# Substitutions in a nanobody designed against a glyoxalase-like domain-containing protein

The target was a glyoxalase-like domain-containing protein from Actinomycetes.

Target sequence: MARLKDVVFDCRHPASLARFWAAALDGYRIAPYDGTEPFDPEDDPTVLVEGGSPRLWFQLVPESKIVKNRVHLDVRCDDLDAESRRLTALGARVVEYVEDWIVMADPEGNEFCLQGP

Starting nanobody, numbered sequentially along the chain: QVQLVESGGGLVQAGGSLRLSCAASGFTSNNRITAWFRRAPGKEREFVAAINAASGSTFYTDSVKGRFTISRDHAKNTVSLQMNSLRPEDTAVYYCATWRRGEGGAYWGQGTRVTVSA

Co-folded model of the target and the binder:
């Protein structure tokens, strides 16, 4: 039987996108850099966000997002309007208001659904 | 084990050209992403260009777009960076790096120095 291990985000700015999701999701944090070469963490082409299950992995790819994603995350919050403003301040945007939830996009345009209690 | 070796650096006049190569050993590059980064004196390492070895898709940082071309040679298991119309601000140590989608972590080369004189 297969077991879900990681969700992987193909992206242009792995460190920046990882910071967004680590700040967005309760209990998640960016894993410490474990390499030996000095370099700017902002330029790390592969970043792990851990603390939850599944883990979130962010990796640089040359391909652009051309169409809407056909897989998205659903995330819960206690106050839908307050949380949408918080996520927007972190760099997300509102895509669509739906009756009981908000479709949002992360800073690289990955759609996700923000849901209340 | 996986090894990356950069070559092709050197001293060149502004407006000139250089071709960098990144030779890989210990794996095939067919399903990997390979990229060039650079570190200028006193600055942090920055992204330059990337190629998906399987699809051939490429991406460039704005400051090199139209001047630099990243390409692959499957037979030689190499990735090259053709640098044209070089400027003094392109002076840096250039590093290649590679990773597979979904595996995480990257392998880095030791770097090759490029100096562009006025």
């Amino acid at each position: 039987m297969a077991r879900l291990k990681d969700v992987v985000f193909d992206c242009r700015h792995p460190a920046s996108l990882a910071r967004f999701w680590a700040a967005a999701l309760d209990g998640y944090r960016i894993a410490p850099y474990d390499g030996t070469e000095p370099f700017d963490p902002e330029d790390d082409p592969t970043v792990l966000v851990e603390g939850g299950s599944p883990r979130l992995w962010f990796q640089l790819v040359p391909e652009s997002k051309i169409v809407k994603n056909r897989v998205h995350l659903d995330v819960r919050c206690d106050d839908l309007d307050a949380e949408s403003r918080r996520l927007t301040a972190l760099g997300a945007r509102v895509v669509e208001y739906v009756e009981d939830w908000i479709v949002m996009a992360d800073p690289e345009g990955n759609e996700f659904c923000l849901q209340g209690p | 084990q996986v090894q990356l070796v950069e070559s092709g650096g050197g001293l060149v006049q502004a407006g000139g050209s250089l071709r960098l190569s990144c030779a890989a050993s210990g794996f095939t590059s067919n399903n990997r992403i390979t990229a060039w980064f650079r570190r200028a004196p006193g600055k942090e390492r920055e992204f330059v260009a990337a190629i998906n070895a399987a699809s051939g898709s490429t991406f460039y940082t704005d400051s090199v777009k139209g001047r630099f071309t990243i390409s692959r040679d499957h037979a030689k298991n190499t990735v090259s960076l053709q640098m044209n119309s070089l400027r003094p601000e392109d002076t840096a140590v250039y590093y290649c790096a590679t990773w597979r989608r979904g595996e995480g972590g990257a392998y880095w080369g030791q770097g090759t120095r490029v100096t562009v004189s006025a």

Nothing was measured in the laboratory: all structures and all effects on binding were computational predictions.

## Mutant 1: F59N/R101L

F59N/R101L increased predicted affinity over the starting design. In the binder's CDR2, Phe59 had rested against target Arg12 and Pro62, whereas the smaller Asn59 reached only Pro62. In CDR3, Leu101 gave up the arginine's salt bridge to target Asp10 and only grazed Gln59 and Val61. Meanwhile, framework Arg45 gained a salt bridge to target Asp43. The local contacts did not explain the improvement, and neither substitution could be credited alone. Both were carried forward in the running best.

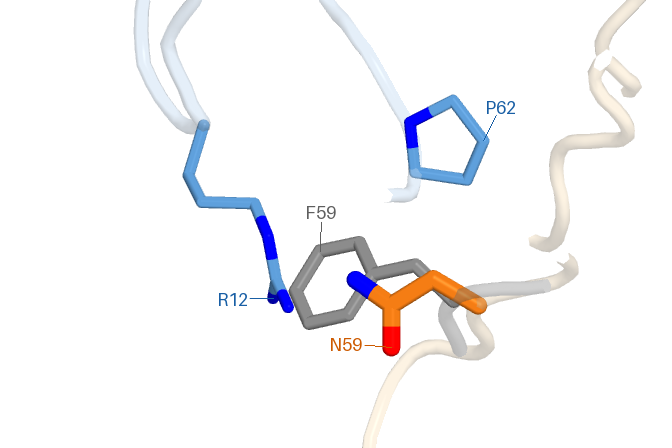
F59N beside target Arg12 and Pro62, with the old side chain in gray, the new one in orange and target residues in blue. Dashes in these pictures mark polar contacts in a single prediction; the text counts only contacts that most of the models share.

## Mutant 2: N52Y/L101Q

Predicted affinity decreased sharply with N52Y/L101Q. Binder Asn52 had lain against the target loop at Pro62 and Glu63, hydrogen-bonding to the glutamate. A bulky tyrosine may have disturbed this fit, but the mutant could not be placed reliably on the target, and Gln101 may have contributed.

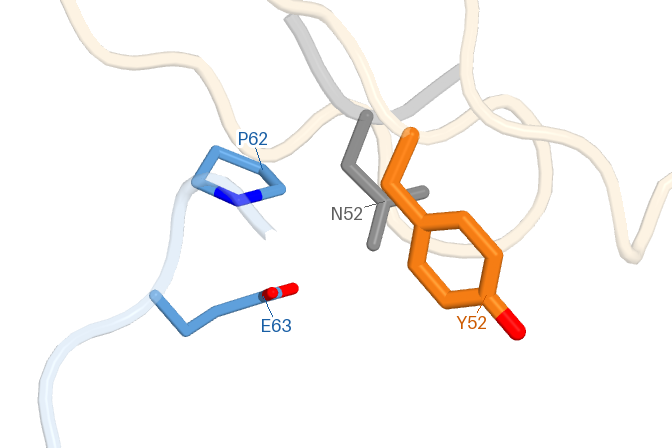
N52Y shown with target Pro62 and Glu63.

## Mutant 3: I33T/N52Y

I33T/N52Y left predicted affinity about the same and was not retained. The binder shifted: Thr33 in CDR1 lost the isoleucine's contact with target Pro62, while Tyr52 met target Gln59 and hydrogen-bonded to the Leu60 backbone. Binder Ser55 and Ser57 released target Glu63, which bonded to binder Asn59 instead. Tyrosine could thus be accommodated at position 52, apparently through a different set of contacts.

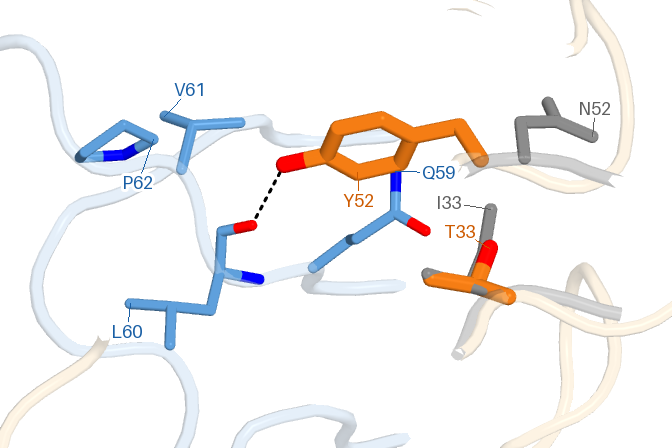
I33T and N52Y near target Gln59, Leu60, Val61 and Pro62, with the old binder superimposed on the new pose.

## Mutant 4: T58W/G102N

There was little change in predicted affinity with T58W/G102N, so the running best stood. Binder residue 58 only brushed target Pro62, even as tryptophan. Asn102 kept the glycine's backbone hydrogen bond to target Gln59 and added one from its side chain. Further bonds appeared elsewhere, although binder Asn52 lost its packing against target Glu63. The new polar contacts may simply have repaid the cost of displacing water.

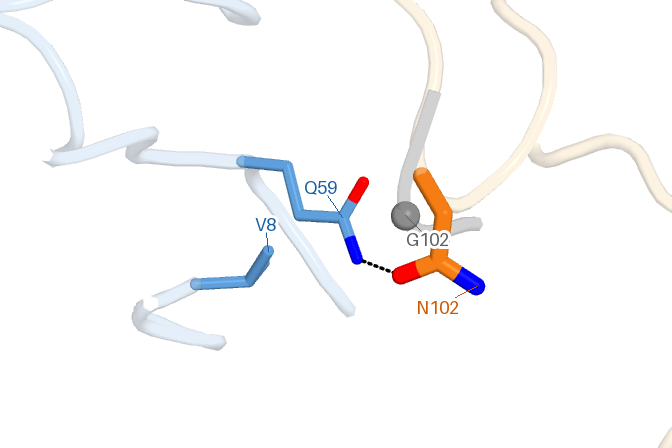
G102N beside target Val8 and Gln59.

## Mutant 5: S57R

S57R decreased predicted affinity. Binder Ser57 had fitted against both Pro62 and Glu63 of the target, but arginine kept only the Glu63 contact and formed no salt bridge despite its complementary charge. A compact side chain seemed to suit this loop better than a long, flexible cation.

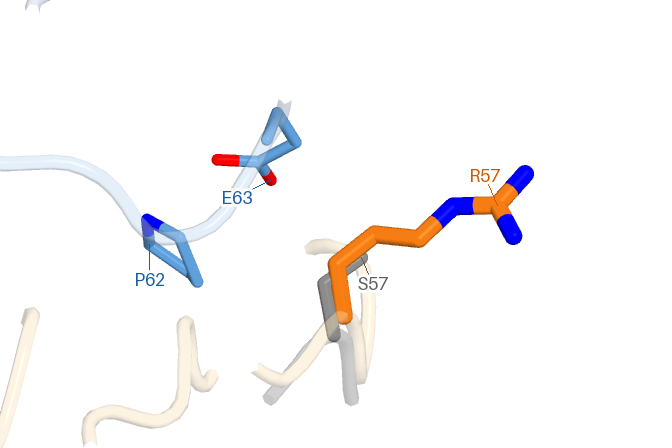
S57R next to target Pro62 and Glu63.

## Mutant 6: I33W/W99V

A large decrease in predicted affinity followed I33W/W99V. Binder Trp99 in CDR3 had covered target Pro45, Thr46 and Leu60 and hydrogen-bonded to the Leu60 backbone. Valine offered neither the broad ring nor its NH donor, and Trp33 added bulk where isoleucine had met target Pro62. Either could have been responsible, and no dependable model of the complex emerged.

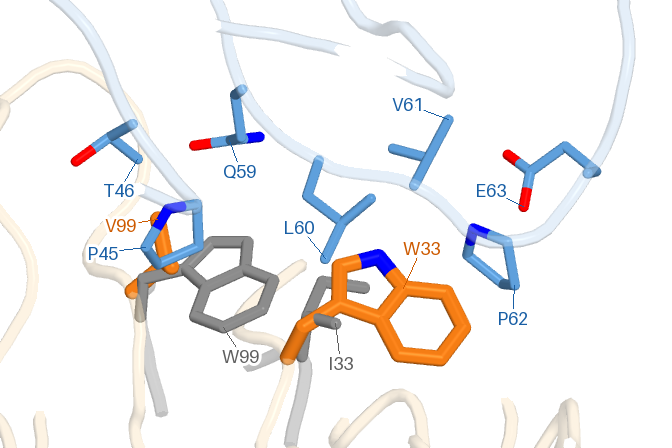
W99V and I33W with target Pro45, Thr46 and the stretch from Gln59 to Glu63.

## Mutant 7: N52V/S55N

With N52V/S55N, predicted affinity fell steeply. Binder Asn52 and Ser55 had both hydrogen-bonded to target Glu63. Valine's side chain cannot donate such a bond, and asparagine holds its donor farther out than serine does. Poorer recognition of the carboxylate was therefore plausible, although the mutant's binding geometry remained uncertain.

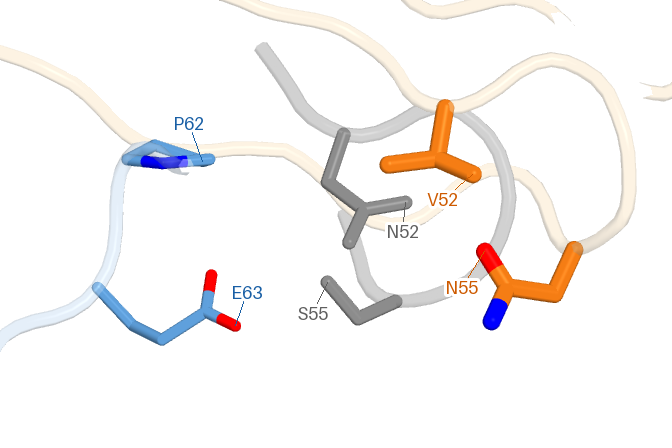
N52V and S55N shown with target Pro62 and Glu63.

## Mutant 8: I33W/L101H

I33W/L101H greatly decreased predicted affinity. In a shifted pose, binder His101 touched target Val8 and hydrogen-bonded to Gln59, and the framework gained contacts. However, Trp33 found no stable partner, and binder Asn52 lost its hold on target Pro62 and Glu63. Both mutants containing Trp33 had now fared badly, suggesting that the ring was too large here, though it was never tested alone.

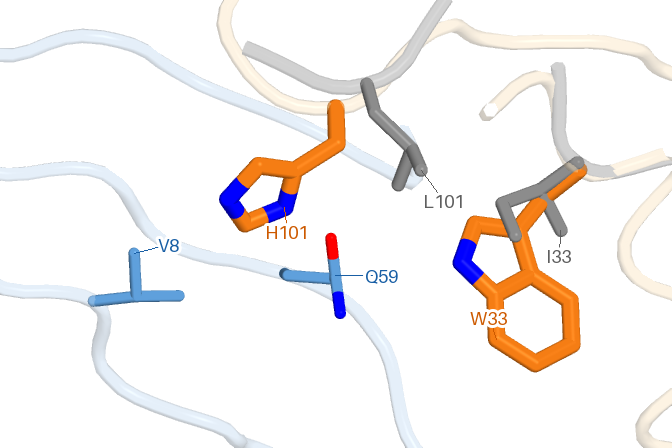
L101H and I33W with target Val8 and Gln59, the old binder overlaid on the new pose.

## Mutant 9: N52F/G105P

Predicted affinity was much lower for N52F/G105P. Binder Phe52 still met target Pro62 but could not hydrogen-bond to Glu63, and binder Ser55 lost its bond to that glutamate too. In CDR3, the backbone bond from Gly105 to target Thr46 disappeared, perhaps because proline restricts the backbone and lacks an amide hydrogen. The effects of the two substitutions could not be separated.

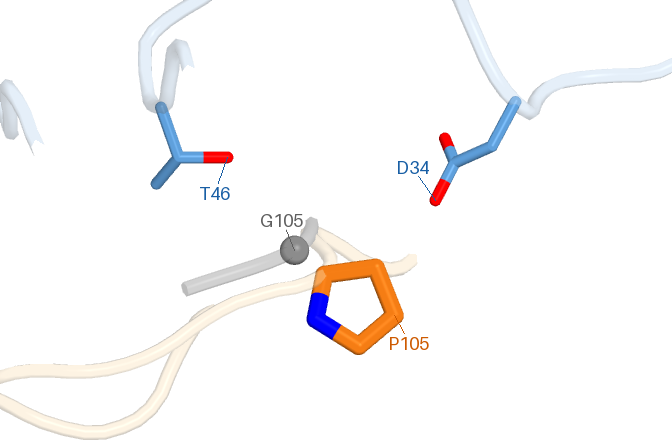
G105P near target Asp34 and Thr46.

## Mutant 10: I51M/R100G

I51M/R100G made no appreciable difference to predicted affinity and was set aside. Both binder positions stayed marginal, 51 near target Pro62 and 100 near target Gln59. Binder Trp99 gained contact with Gln59, while Gly102 and Gly105 lost their backbone bonds to the target. Those bonds were apparently dispensable or compensated.

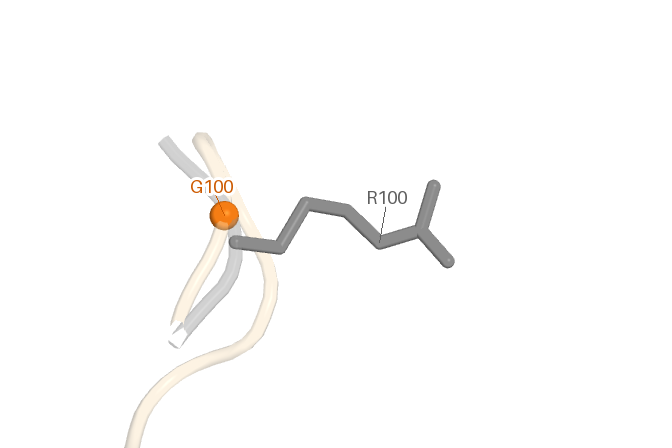
R100G, with no target residue near enough to be drawn.

## Mutant 11: R100Q/E103D

Predicted affinity held roughly steady with R100Q/E103D, and the running best was kept. Binder Gln100 skimmed target Gln59 as arginine had. Glu103 had made only glancing contact with target Trp57 and Gln59, and the shorter aspartate kept the charge without any persistent contact. Neither original side chain appeared to contribute much.

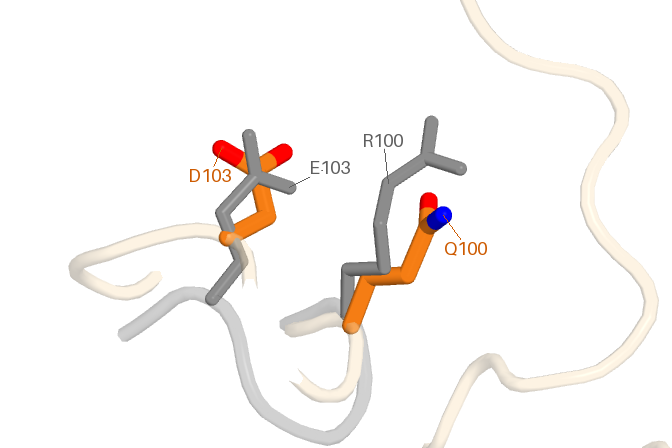
R100Q and E103D, with no target residue within drawing range.

## Mutant 12: T58M/G105Y

T58M/G105Y caused a large decrease in predicted affinity. Binder Gly105 had brought its backbone close enough to bond to target Thr46, and the mutant yielded no trustworthy pose. Because position 58 had tolerated tryptophan, crowding by Tyr105 was the likelier cause, though this remained an inference.

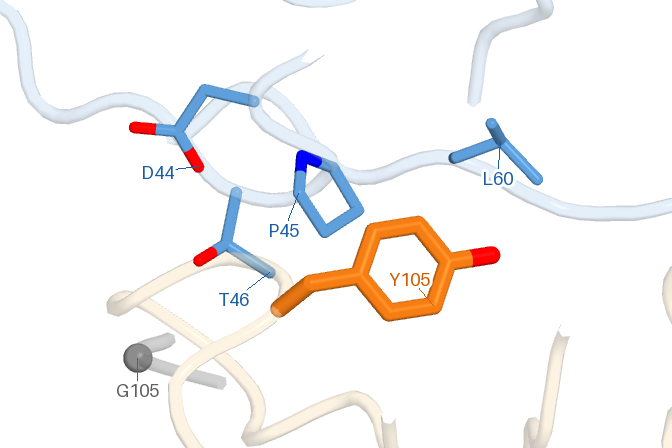
G105Y placed on the earlier design's pose, with target Asp44, Pro45, Thr46 and Leu60.

## Mutant 13: N52Q

On its own, N52Q decreased predicted affinity. Binder Gln52 still lay against target Pro62 and Glu63 but no longer hydrogen-bonded to the glutamate. The backbone bonds of binder Gly102 and Gly105 also vanished, though mutant 10 had tolerated their loss. The extra methylene probably carried the amide out of bonding position.

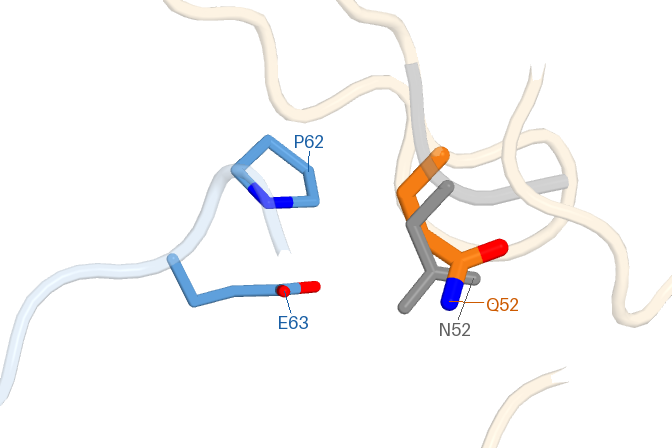
N52Q beside target Pro62 and Glu63.

## Mutant 14: T58M/W99F

Predicted affinity dropped sharply with T58M/W99F. Binder Phe99 preserved the packing against target Pro45, Thr46 and Leu60 but, lacking the indole NH, lost the hydrogen bond to the Leu60 backbone. Binder Met58 remained peripheral. This suggested that aromatic packing alone was insufficient at position 99, although a cost from T58M, also present in mutant 12, could not be excluded.

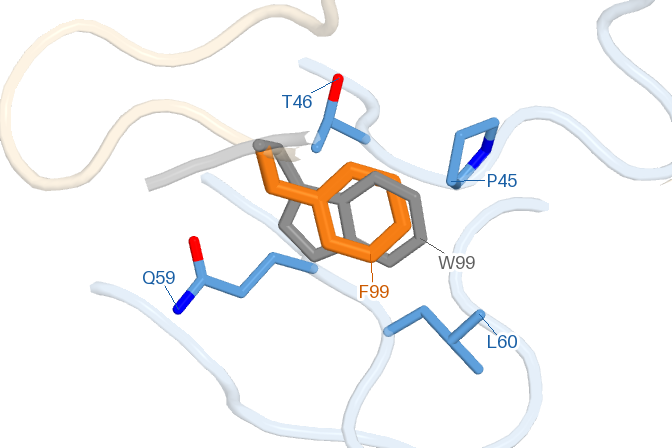
W99F among target Pro45, Thr46, Gln59 and Leu60.

## Mutant 15: S55R

S55R led to a decrease in predicted affinity. Binder Ser55 had hydrogen-bonded to target Glu63, which arginine scarcely contacted. New CDR3 contacts with target Asp34 and Thr36 evidently did not make up the difference. As at position 57, a well-placed hydroxyl seemed more useful than an opposite charge.

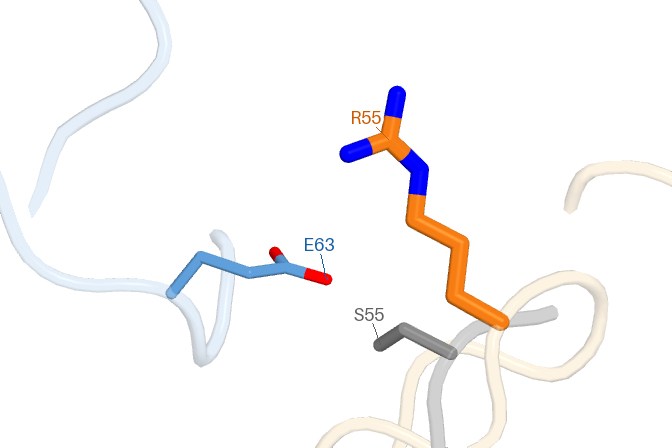
S55R next to target Glu63.

## Mutant 16: E103G

Predicted affinity increased with E103G, which joined the running best. Where glutamate had only grazed target Trp57 and Gln59, binder Gly103 formed a backbone hydrogen bond to Gln59, replacing that of binder Gly102. The bond to target Thr46 likewise passed from binder Gly105 to Ala106. Glycine may have let CDR3 settle more comfortably, or helped by removing a negative charge near an acidic target. Both ideas fitted the neutral result of mutant 11, which carried aspartate here.

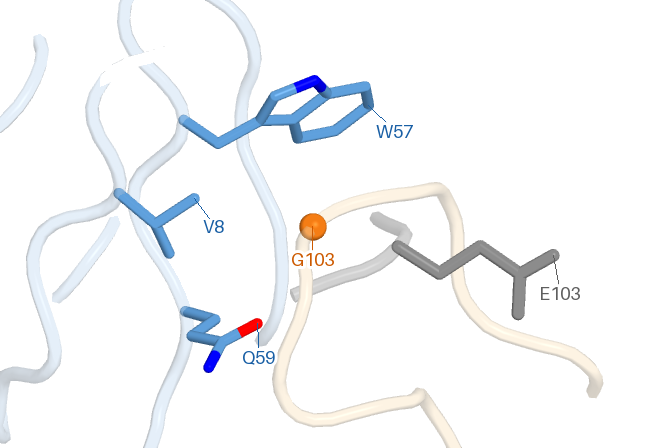
E103G near target Val8, Trp57 and Gln59.

## The final design

The best design overall was F59N/R101L/E103G. Its predicted affinity was far higher than that of the start, and its interface was modelled with moderate confidence.

Final sequence: QVQLVESGGGLVQAGGSLRLSCAASGFTSNNRITAWFRRAPGKEREFVAAINAASGSTNYTDSVKGRFTISRDHAKNTVSLQMNSLRPEDTAVYYCATWRLGGGGAYWGQGTRVTVSA

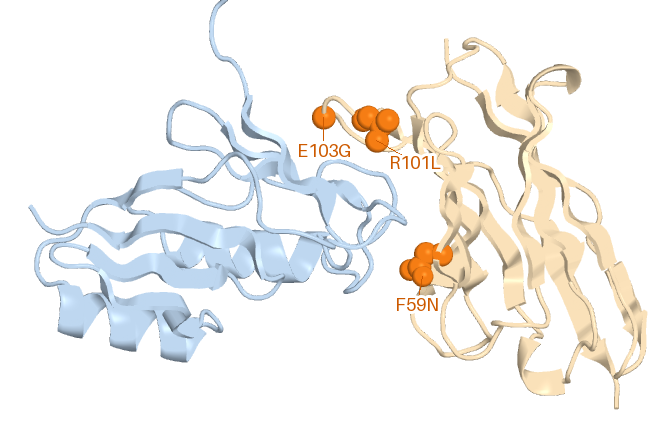
The whole final complex, with the target in pale blue, the binder in pale orange and side chains that differ from the start as orange spheres.

## What this target wants from a binder

The predictions favored tryptophan at binder position 99, where it both covered target Pro45, Thr46 and Leu60 and bonded to the Leu60 backbone. Framework aromatics extended this patch, with Phe37 and Trp108 against target Pro45 and Phe47 against target Leu60. Binder Ile33 supplied a medium-sized hydrophobic contact with target Val61 and Pro62.

Around target Pro62 and Glu63, the models preferred short polar side chains: binder Asn52, Ser55 and Ser57. In CDR3 they favored glycine at 103, and probably at 105, allowing the backbone to approach target Gln59 and Thr46. Binder Asn59 and Leu101 were supported only as a pair, while positions 51 and 100 appeared permissive.

The predictions argued against arginine at 55 or 57 and glutamine at 52. On the weaker evidence of paired substitutions, they also disfavored tryptophan at 33, a smaller residue at 99, proline or tyrosine at 105, and a nonpolar side chain at 52.